A histidine sits at the end of a strand in the bacterial large ribosomal subunit protein bL21, between a hydrophobic patch and a short glycine–asparagine–proline loop. This surface is the target of a 75-residue minibinder. All structures and binding outcomes here are computed predictions, and none has been measured.

Target sequence: MAYAIIKTGGRQFRVAEGDTIDVDLVDIDPGKTATFADVLMFADGKDVTHGNPLISGAKVTAEVLEQRKDKKVIAFKYKRRKGYHRTVGHRRKLTRVKIKNISVGAKKAAPKKTDE

Starting binder: EPKWPIEDLAFMYRVLLEDFEGSSKAMRRILEIFYRSGASTRELRRMYEVLERRGFEFRGFTKEQFYEVLEELEQ

Structure prediction before any mutation:
């Protein structure tokens, strides 16, 4: 199965077409397409294309499914001091996406061959 | 001077090693790929140390075998 490794929001993700992942906030509405151009690696069976450090012309497209927050953390310190309206950063904003397509621009090594 | 963040190398190594079923031949191939793509042997040693510190299981080869491959690449 073909997959790529992308870097977004300072984090690495192994992605294949059809995968659902949660990435750092992407300001794109649900139902729209997000594009990730920072592709570190692409693998298709035993064929590995490694970037230097990024694969030129490669991209991964994904459909935005929803905007969400990571987890709720209630800081004990918050109850003891004023300024409680500034709970900024206690939850990461995430975007849930479904991987649509992995494109390796420079070569047609994309393994989207028909299974027929 | 293109330098790989050690975390990126470690992530890619783990993914490839699992994909190639973790043999010593897989380890050698991955290290050759990384070296040919611009990673230095110093960076690859640090990558190994990060993975080891995090408890990554190195199936089918020893630390000495890993370092032997790095020495061969330097020649």
């Amino acid at each position: 199965m073909a997959y790529a490794i992308i870097k977004t929001g300072g984090r690495q993700f192994r992605v294949a077409e059809g995968d659902t992942i949660d990435v750092d906030l992407v300001d794109i509405d649900p139902g729209k397409t997000a594009t990730f151009a920072d592709v570190l690696m692409f693998a298709d069976g035993k064929d590995v294309t490694h970037g230097n450090p990024l694969i030129s012309g490669a991209k991964v497209t994904a459909e935005v499914l929803e905007q969400r927050k990571d987890k709720k953390v209630i800081a004990f310190k918050y109850k003891r001091r004023k300024g409680y309206h500034r709970t900024v950063g206690h939850r990461r904003k995430l975007t849930r996406v479904k991987i649509k397509n992995i494109s390796v621009g420079a070569k047609k090594a994309a393994p989207k061959k028909t299974d027929e | 001077e293109p330098k790989w963040p050690i975390e990126d190398l470690a992530f890619m190594y783990r993914v490839l090693l699992e994909d190639f079923e973790g043999s010593s031949k897989a380890m050698r191939r991955i290290l050759e790929i990384f070296y040919r793509s611009g990673a230095s042997t110093r960076e690859l040693r640090r990558m190994y140390e990060v993975l080891e510190r995090r408890g990554f299981e190195f199936r089918g080869f020893t630390k000495e075998q890993f370092y032997e491959v790095l020495e061969e690449l330097e020649q």

That histidine, target His50, is surrounded by binder Trp4, Met12, Phe34 and Ser37. The binder's first helix lies across the neighboring strands, covering target Tyr3, Ile5, Leu40 and Met41, while its Asp8 pairs with target Lys7. Every mutation is made in the binder, on the running best, which at first is the starting design.

## Candidate 1: Trp4Tyr and Tyr13Phe

The predicted effect of Trp4Tyr with Tyr13Phe is better target engagement than the start. In the binder's opening loop, tyrosine keeps the packing against target His50, Asn52 and Pro53 and adds hydrogen bonds to Asn52 and the Gly51 backbone. These may explain the gain, though binder position 13, which has no steady target contact, could contribute. Both mutations are kept.

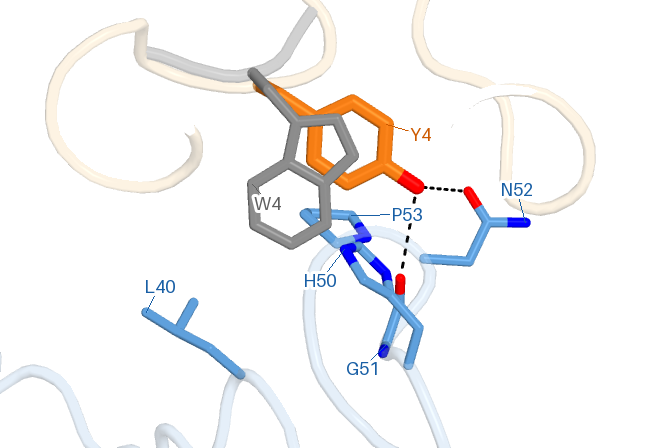
Trp4Tyr beside target His50, Gly51, Asn52 and Pro53, with the old side chain gray, the new one orange and target residues blue. Only one of the repeated predictions is pictured each time, with dashes for its possible hydrogen bonds; a bond that most other predictions lack is treated as absent in the text.

## Candidate 2: Tyr4Phe and Asp8Trp

Given Tyr4Phe and Asp8Trp, the candidate is expected to fall short of the running best. Phenylalanine lacks the hydroxyl and loses both hydrogen bonds to the target loop. Tryptophan reaches target Pro53 but gives up the salt bridge to Lys7 and the hydrogen bond to Gln12. Added bulk seems a poor exchange for these polar interactions.

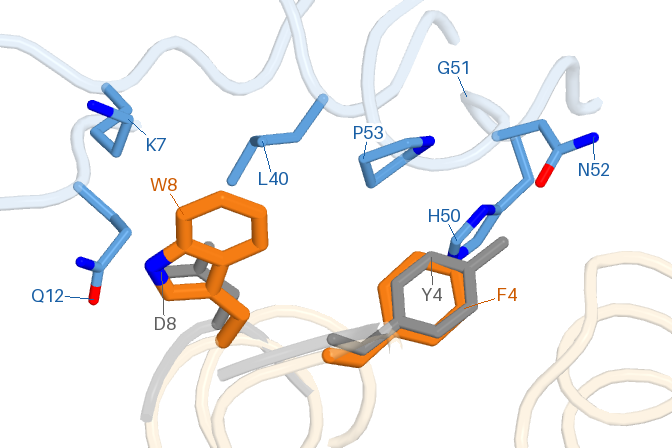
Asp8Trp and Tyr4Phe with target Lys7, Gln12, Leu40 and His50 through Pro53.

## Candidate 3: Met12Thr and Glu43Ile

Met12Thr with Glu43Ile brings a large gain in predicted affinity. Threonine still touches target Ile5 and Met41 but no longer reaches Leu40 or His50, and binder Ser37 gains a hydrogen bond to that histidine. Binder Lys3 trades a hydrogen bond to target Asn52 for packing against Pro53. The shorter side chain may let the surfaces settle together, although its effect cannot be separated from that of Ile43, off the interface in the binder's third helix. Both are carried forward.

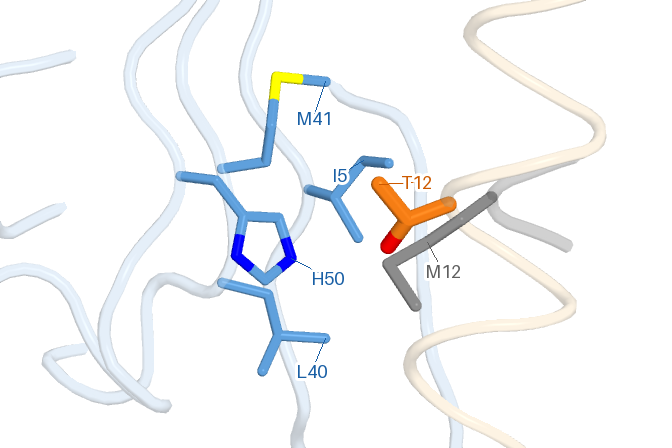
Met12Thr among target Ile5, Leu40, Met41 and His50.

## Candidate 4: Pro2Met and Asp8Asn

With Pro2Met and Asp8Asn in place, the modelled binder greatly underperforms the running best. Asparagine preserves the packing and the hydrogen bond to target Gln12, but a neutral amide cannot form the salt bridge with Lys7. Lost charge is the likeliest cause, though removing the proline, which has no steady target contact, might also loosen the binder's loop.

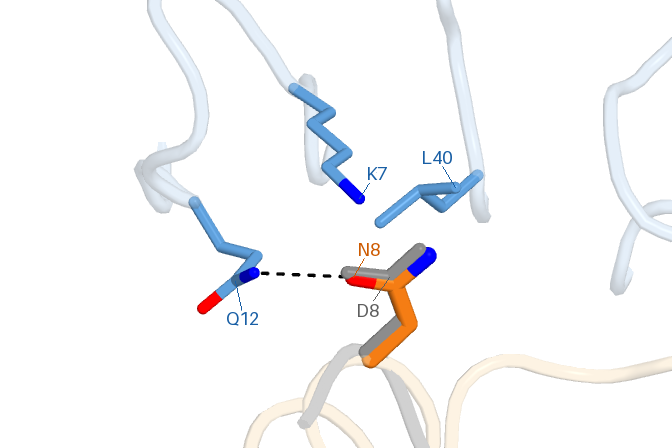
Asp8Asn facing target Lys7, Gln12 and Leu40.

## Candidate 5: Lys3Arg and Leu9Trp

Binding is computed for Lys3Arg and Leu9Trp, which together hurt it severely. Arginine loses the contact with target Pro53. Tryptophan presses on target His50, which leucine only grazed, while other first-helix residues lose touch with target Phe13, Arg14 and Val48. The large ring may lever the helix out of position.

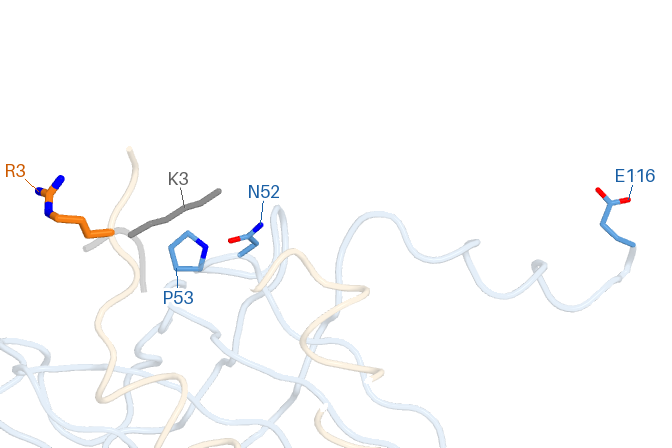
Lys3Arg with target Asn52, Pro53 and Glu116.

## Candidate 6: Arg29Val and Phe34Ser

In predicted binding, Arg29Val with Phe34Ser is a long step backward. Both lie in the second helix. Valine cannot make arginine's hydrogen bond to the target Lys46 backbone, and serine scarcely reaches His50, where phenylalanine rested. Binder Ile33 and Ser37 rearrange their contacts with the histidine, apparently without making up the loss.

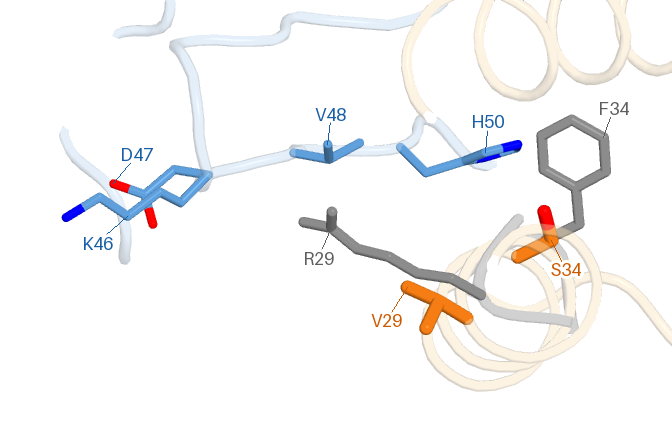
Phe34Ser and Arg29Val along target Lys46, Asp47, Val48 and His50.

## Candidate 7: Tyr35Ile and Arg36Leu

The modelled effect of Tyr35Ile with Arg36Leu is reduced target engagement. Neither position holds a steady target contact before or after, but neighboring binder Ser37 loses its hydrogen bond to target His50. This suggests an indirect effect on how the second helix sits.

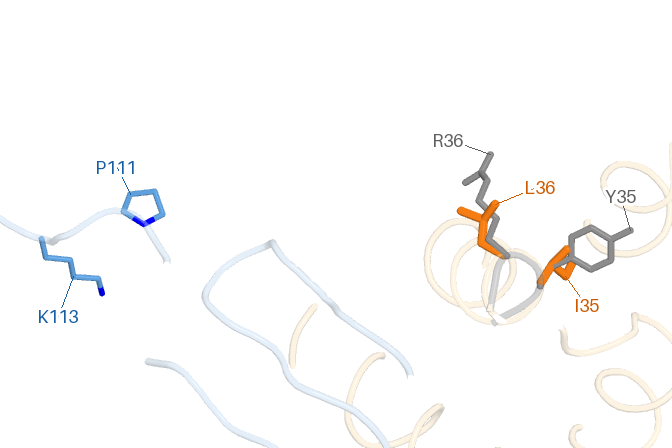
Arg36Leu and Tyr35Ile with target Pro111 and Lys113.

## Candidate 8: Pro2Asn and Phe20Val

Given Pro2Asn and Phe20Val, binding is expected to fall far below the running best. Binder Phe20, at the end of the first helix, rests on target Val48, and the shorter valine does not reach it. With binder position 2 still off the interface, this lost hydrophobic contact is the most visible explanation.

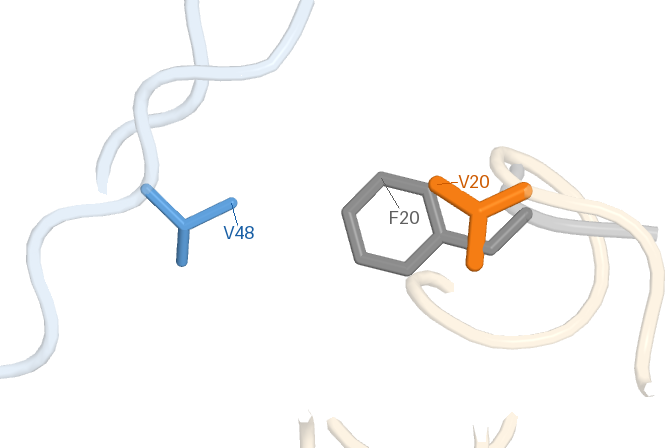
Phe20Val and target Val48.

## Candidate 9: Glu21Gly and Val50Thr

Glu21Gly with Val50Thr yields a gain in computed affinity. Neither position touches the target steadily, so contacts do not explain it. Glycine might ease the turn after the first helix, but the threonine in the third helix could equally be responsible. Both join the running best.

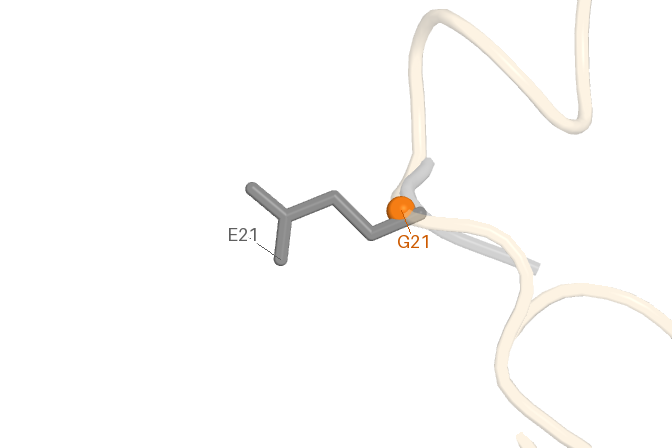
Glu21Gly, with no target residue near enough to be drawn.

## Candidate 10: Tyr4Glu and Phe20Met

Carrying Tyr4Glu and Phe20Met, the binder is predicted to underperform the running best. Glutamate abandons the tyrosine's packing against target His50, Asn52 and Pro53, and methionine only brushes Val48. Flat rings probably cover these surfaces better than flexible chains do.

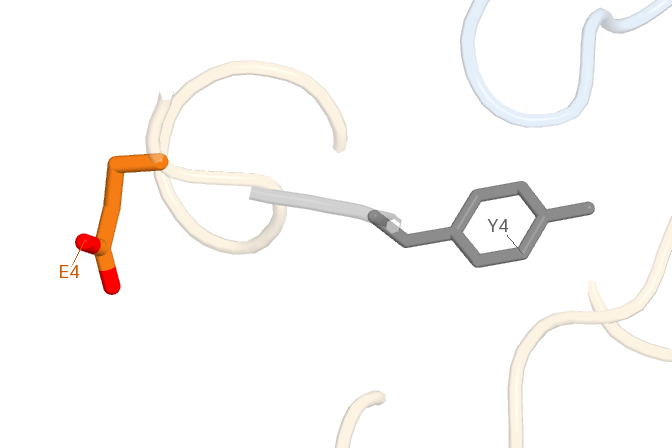
Tyr4Glu, with the old binder laid onto the new pose.

## Candidate 11: Glu7Lys and Arg29His

Glu7Lys and Arg29His together neither help nor hurt predicted binding. Binder position 7 remains at the fringe, near target Gln12. Histidine drops the hydrogen bond to the target Lys46 backbone, while binder Lys3 and Tyr4 gain hydrogen bonds to target Asn52. The arginine's bond thus appears dispensable, or at least replaceable. Neither mutation is kept.

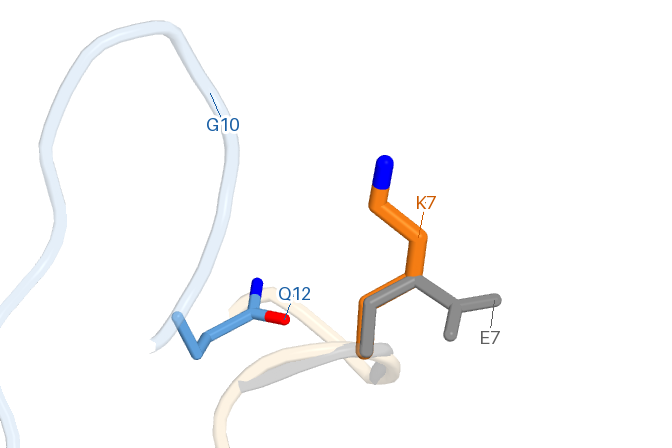
Glu7Lys near target Gly10 and Gln12.

## Candidate 12: Phe20Leu and Phe34His

In terms of modelled binding, Phe20Leu with Phe34His is a step backward. Leucine loses target Val48. The new histidine still lies against target His50, which also gains a hydrogen bond from binder Thr12. The cost may come from the missing hydrophobic contact, the more polar ring, or both.

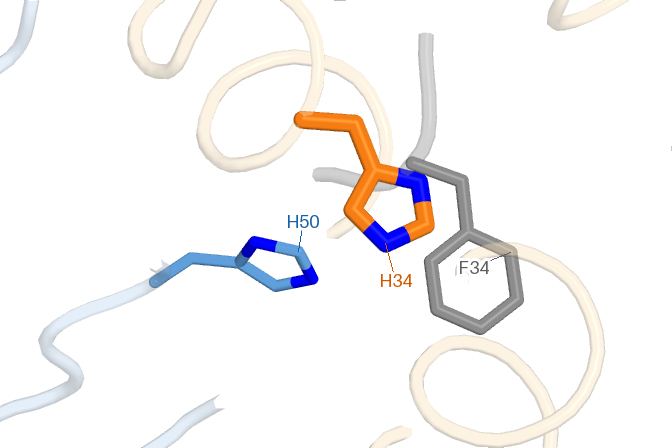
Phe34His beside target His50.

## Candidate 13: Asp8Asn and Phe20Tyr

The computed effect of Asp8Asn with Phe20Tyr is sharply reduced engagement. Asparagine again forfeits the salt bridge to target Lys7, and tyrosine only skims Gly45, Lys46 and Val48. A second large loss with Asp8Asn, alongside a different mutation, strengthens the inference that the charge matters.

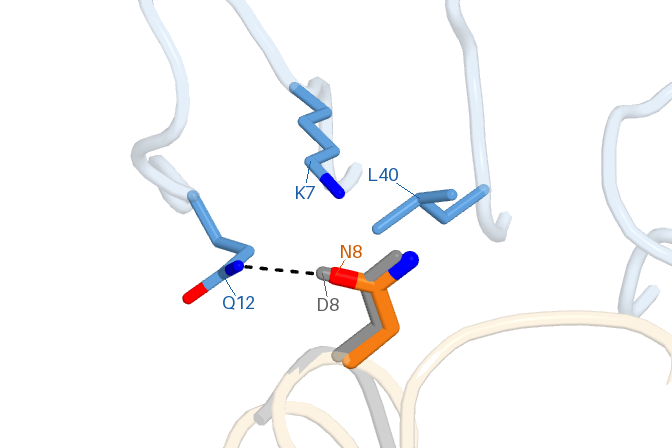
Asp8Asn with target Lys7, Gln12 and Leu40.

## Candidate 14: Asp8Glu and Leu16Phe

Given Asp8Glu and Leu16Phe, the candidate is expected to fall far short of the running best. It cannot be placed reliably on the target, so its contacts are unknown. Glutamate keeps the charge but adds length, and phenylalanine may crowd target Met41 and Val48, where leucine fitted. Either could spoil the fit.

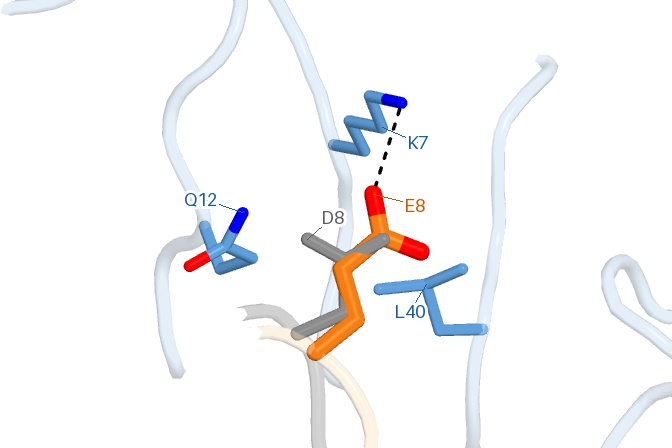
Asp8Glu with target Lys7, Gln12 and Leu40.

## Candidate 15: Val15Ile and Phe20Leu

Val15Ile with Phe20Leu gives a loss in predicted affinity. Isoleucine meets the same target residues as valine, Tyr3, Ile5 and Arg14, so its extra carbon finds no new partner. Leucine again misses target Val48, a plausible cause, and binder Ser37 also loses its hydrogen bond to target His50.

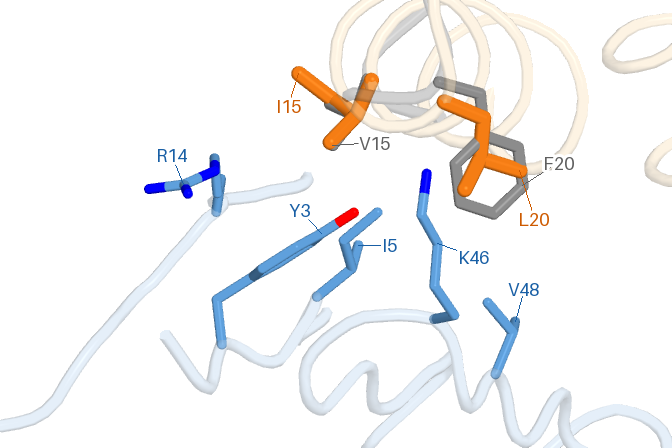
Val15Ile and Phe20Leu with target Tyr3, Ile5, Arg14, Lys46 and Val48.

## Candidate 16: Asp8Gln and Phe20Leu

With Asp8Gln and Phe20Leu in place, the binder trails the running best by a wide predicted margin. Glutamine leaves target Lys7 and Gln12 to hydrogen-bond with the backbone of Gly51 and Pro53, and leucine still misses Val48. The other Phe20Leu candidates lose less, suggesting that these backbone bonds do not replace the aspartate's interactions.

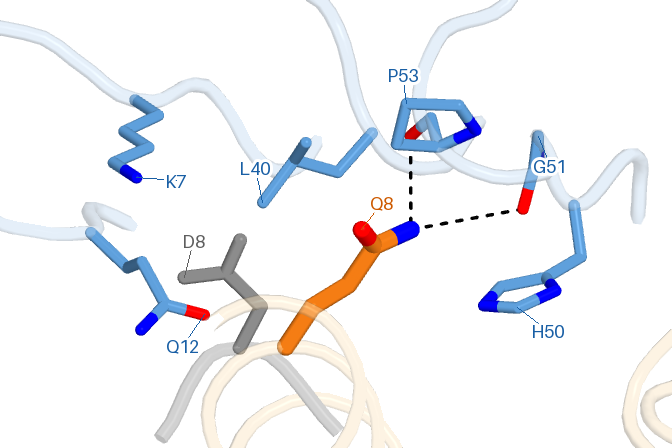
Asp8Gln among target Lys7, Gln12, Leu40, Gly51 and Pro53.

## Candidate 17: Leu9Tyr and Arg29Lys

Binding is modelled for Leu9Tyr and Arg29Lys, which hurt it greatly. Tyrosine settles against target His50, while the binder loses packing with target Asn52 and Pro53 and a hydrogen bond to His50. Lysine misses the target Lys46 backbone, but candidate 11 tolerates that loss, so crowding by a ring at binder position 9 is the stronger suspect.

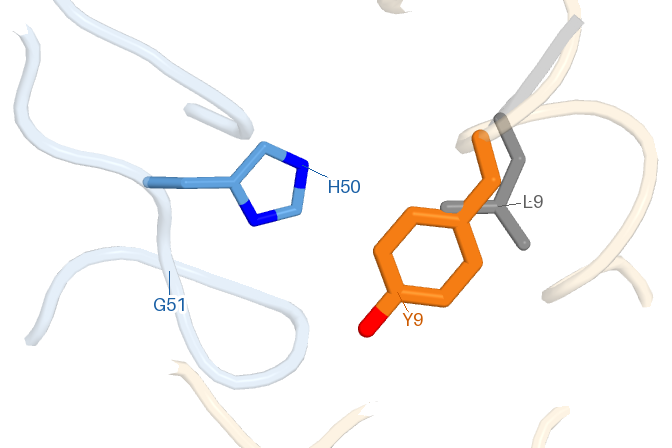
Leu9Tyr beside target His50 and Gly51.

## Candidate 18: Phe11Tyr and Phe34Tyr

For predicted binding, Phe11Tyr with Phe34Tyr is a major setback. Binder Tyr11 keeps target Ile5 and Gln12 but loses target Phe13. Binder Tyr34 stays on target His50, whose hydrogen bond shifts from binder Ser37 to Thr12. One or both added hydroxyls may be hard to accommodate in close packing.

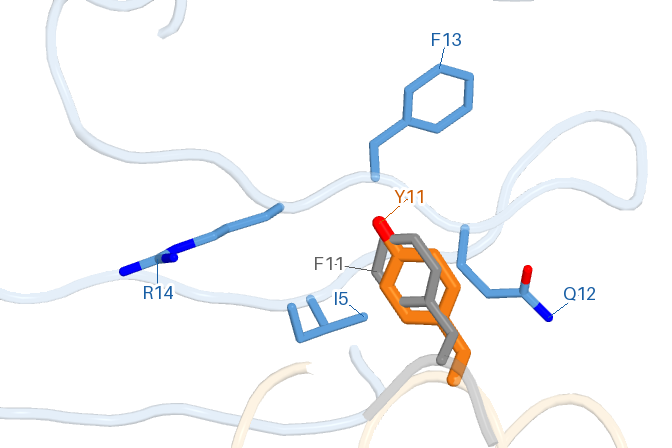
Phe11Tyr with target Ile5, Gln12, Phe13 and Arg14.

## Candidate 19: Asp8Arg and Phe11Leu

The expected effect of Asp8Arg with Phe11Leu is much weaker engagement. No dependable bound arrangement emerges, so any explanation is tentative. In the earlier pose, arginine would bring a positive charge beside target Lys7, and leucine would remove the ring covering target Ile5, Gln12 and Phe13.

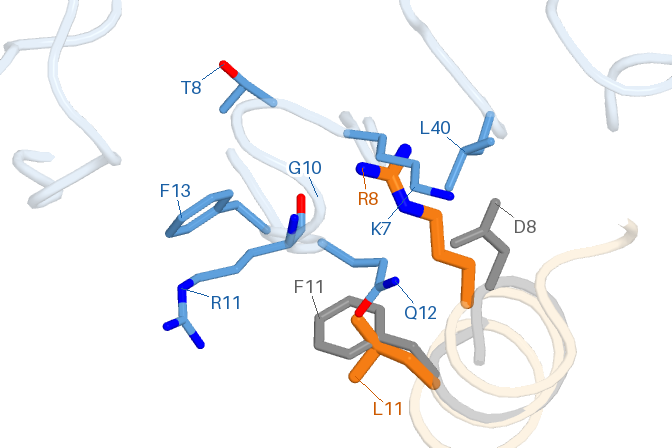
Asp8Arg and Phe11Leu laid onto the earlier design's pose, near target Lys7, Gln12, Phe13 and Leu40.

## What the target asks of a binder

The best design overall is candidate 9, predicted to bind far better than the start, with a confidently modelled interface. It carries Trp4Tyr, Met12Thr, Tyr13Phe, Glu21Gly, Glu43Ile and Val50Thr.

Final binder: EPKYPIEDLAFTFRVLLEDFGGSSKAMRRILEIFYRSGASTRILRRMYETLERRGFEFRGFTKEQFYEVLEELEQ

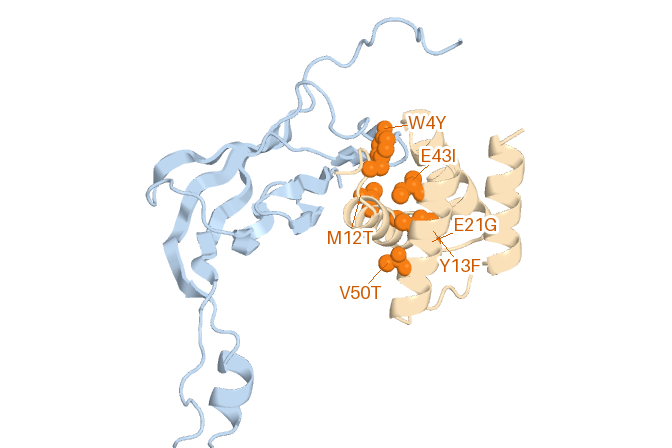
The final complex, with the target pale blue, the binder pale orange and side chains that differ from the start as orange spheres.

Because the mutations come in pairs, each positional preference is an inference. The predictions most consistently favor aspartate at binder position 8, short and negatively charged, serving both target Lys7 and Gln12. They also favor phenylalanine at binder positions 11, 20 and 34, against target Ile5, Val48 and His50 respectively, tyrosine at binder position 4 along the target loop, and a compact threonine at binder position 12. Binder Val15 and Leu16 complete the hydrophobic face, while Asp19 and Ser37 hydrogen-bond to target Tyr3 and His50. Positions away from the interface can also shift predicted binding in either direction.

The predictions disfavor neutralizing, lengthening or reversing the charge of binder Asp8, placing a large ring at binder position 9, and making the three interface phenylalanines smaller or more polar.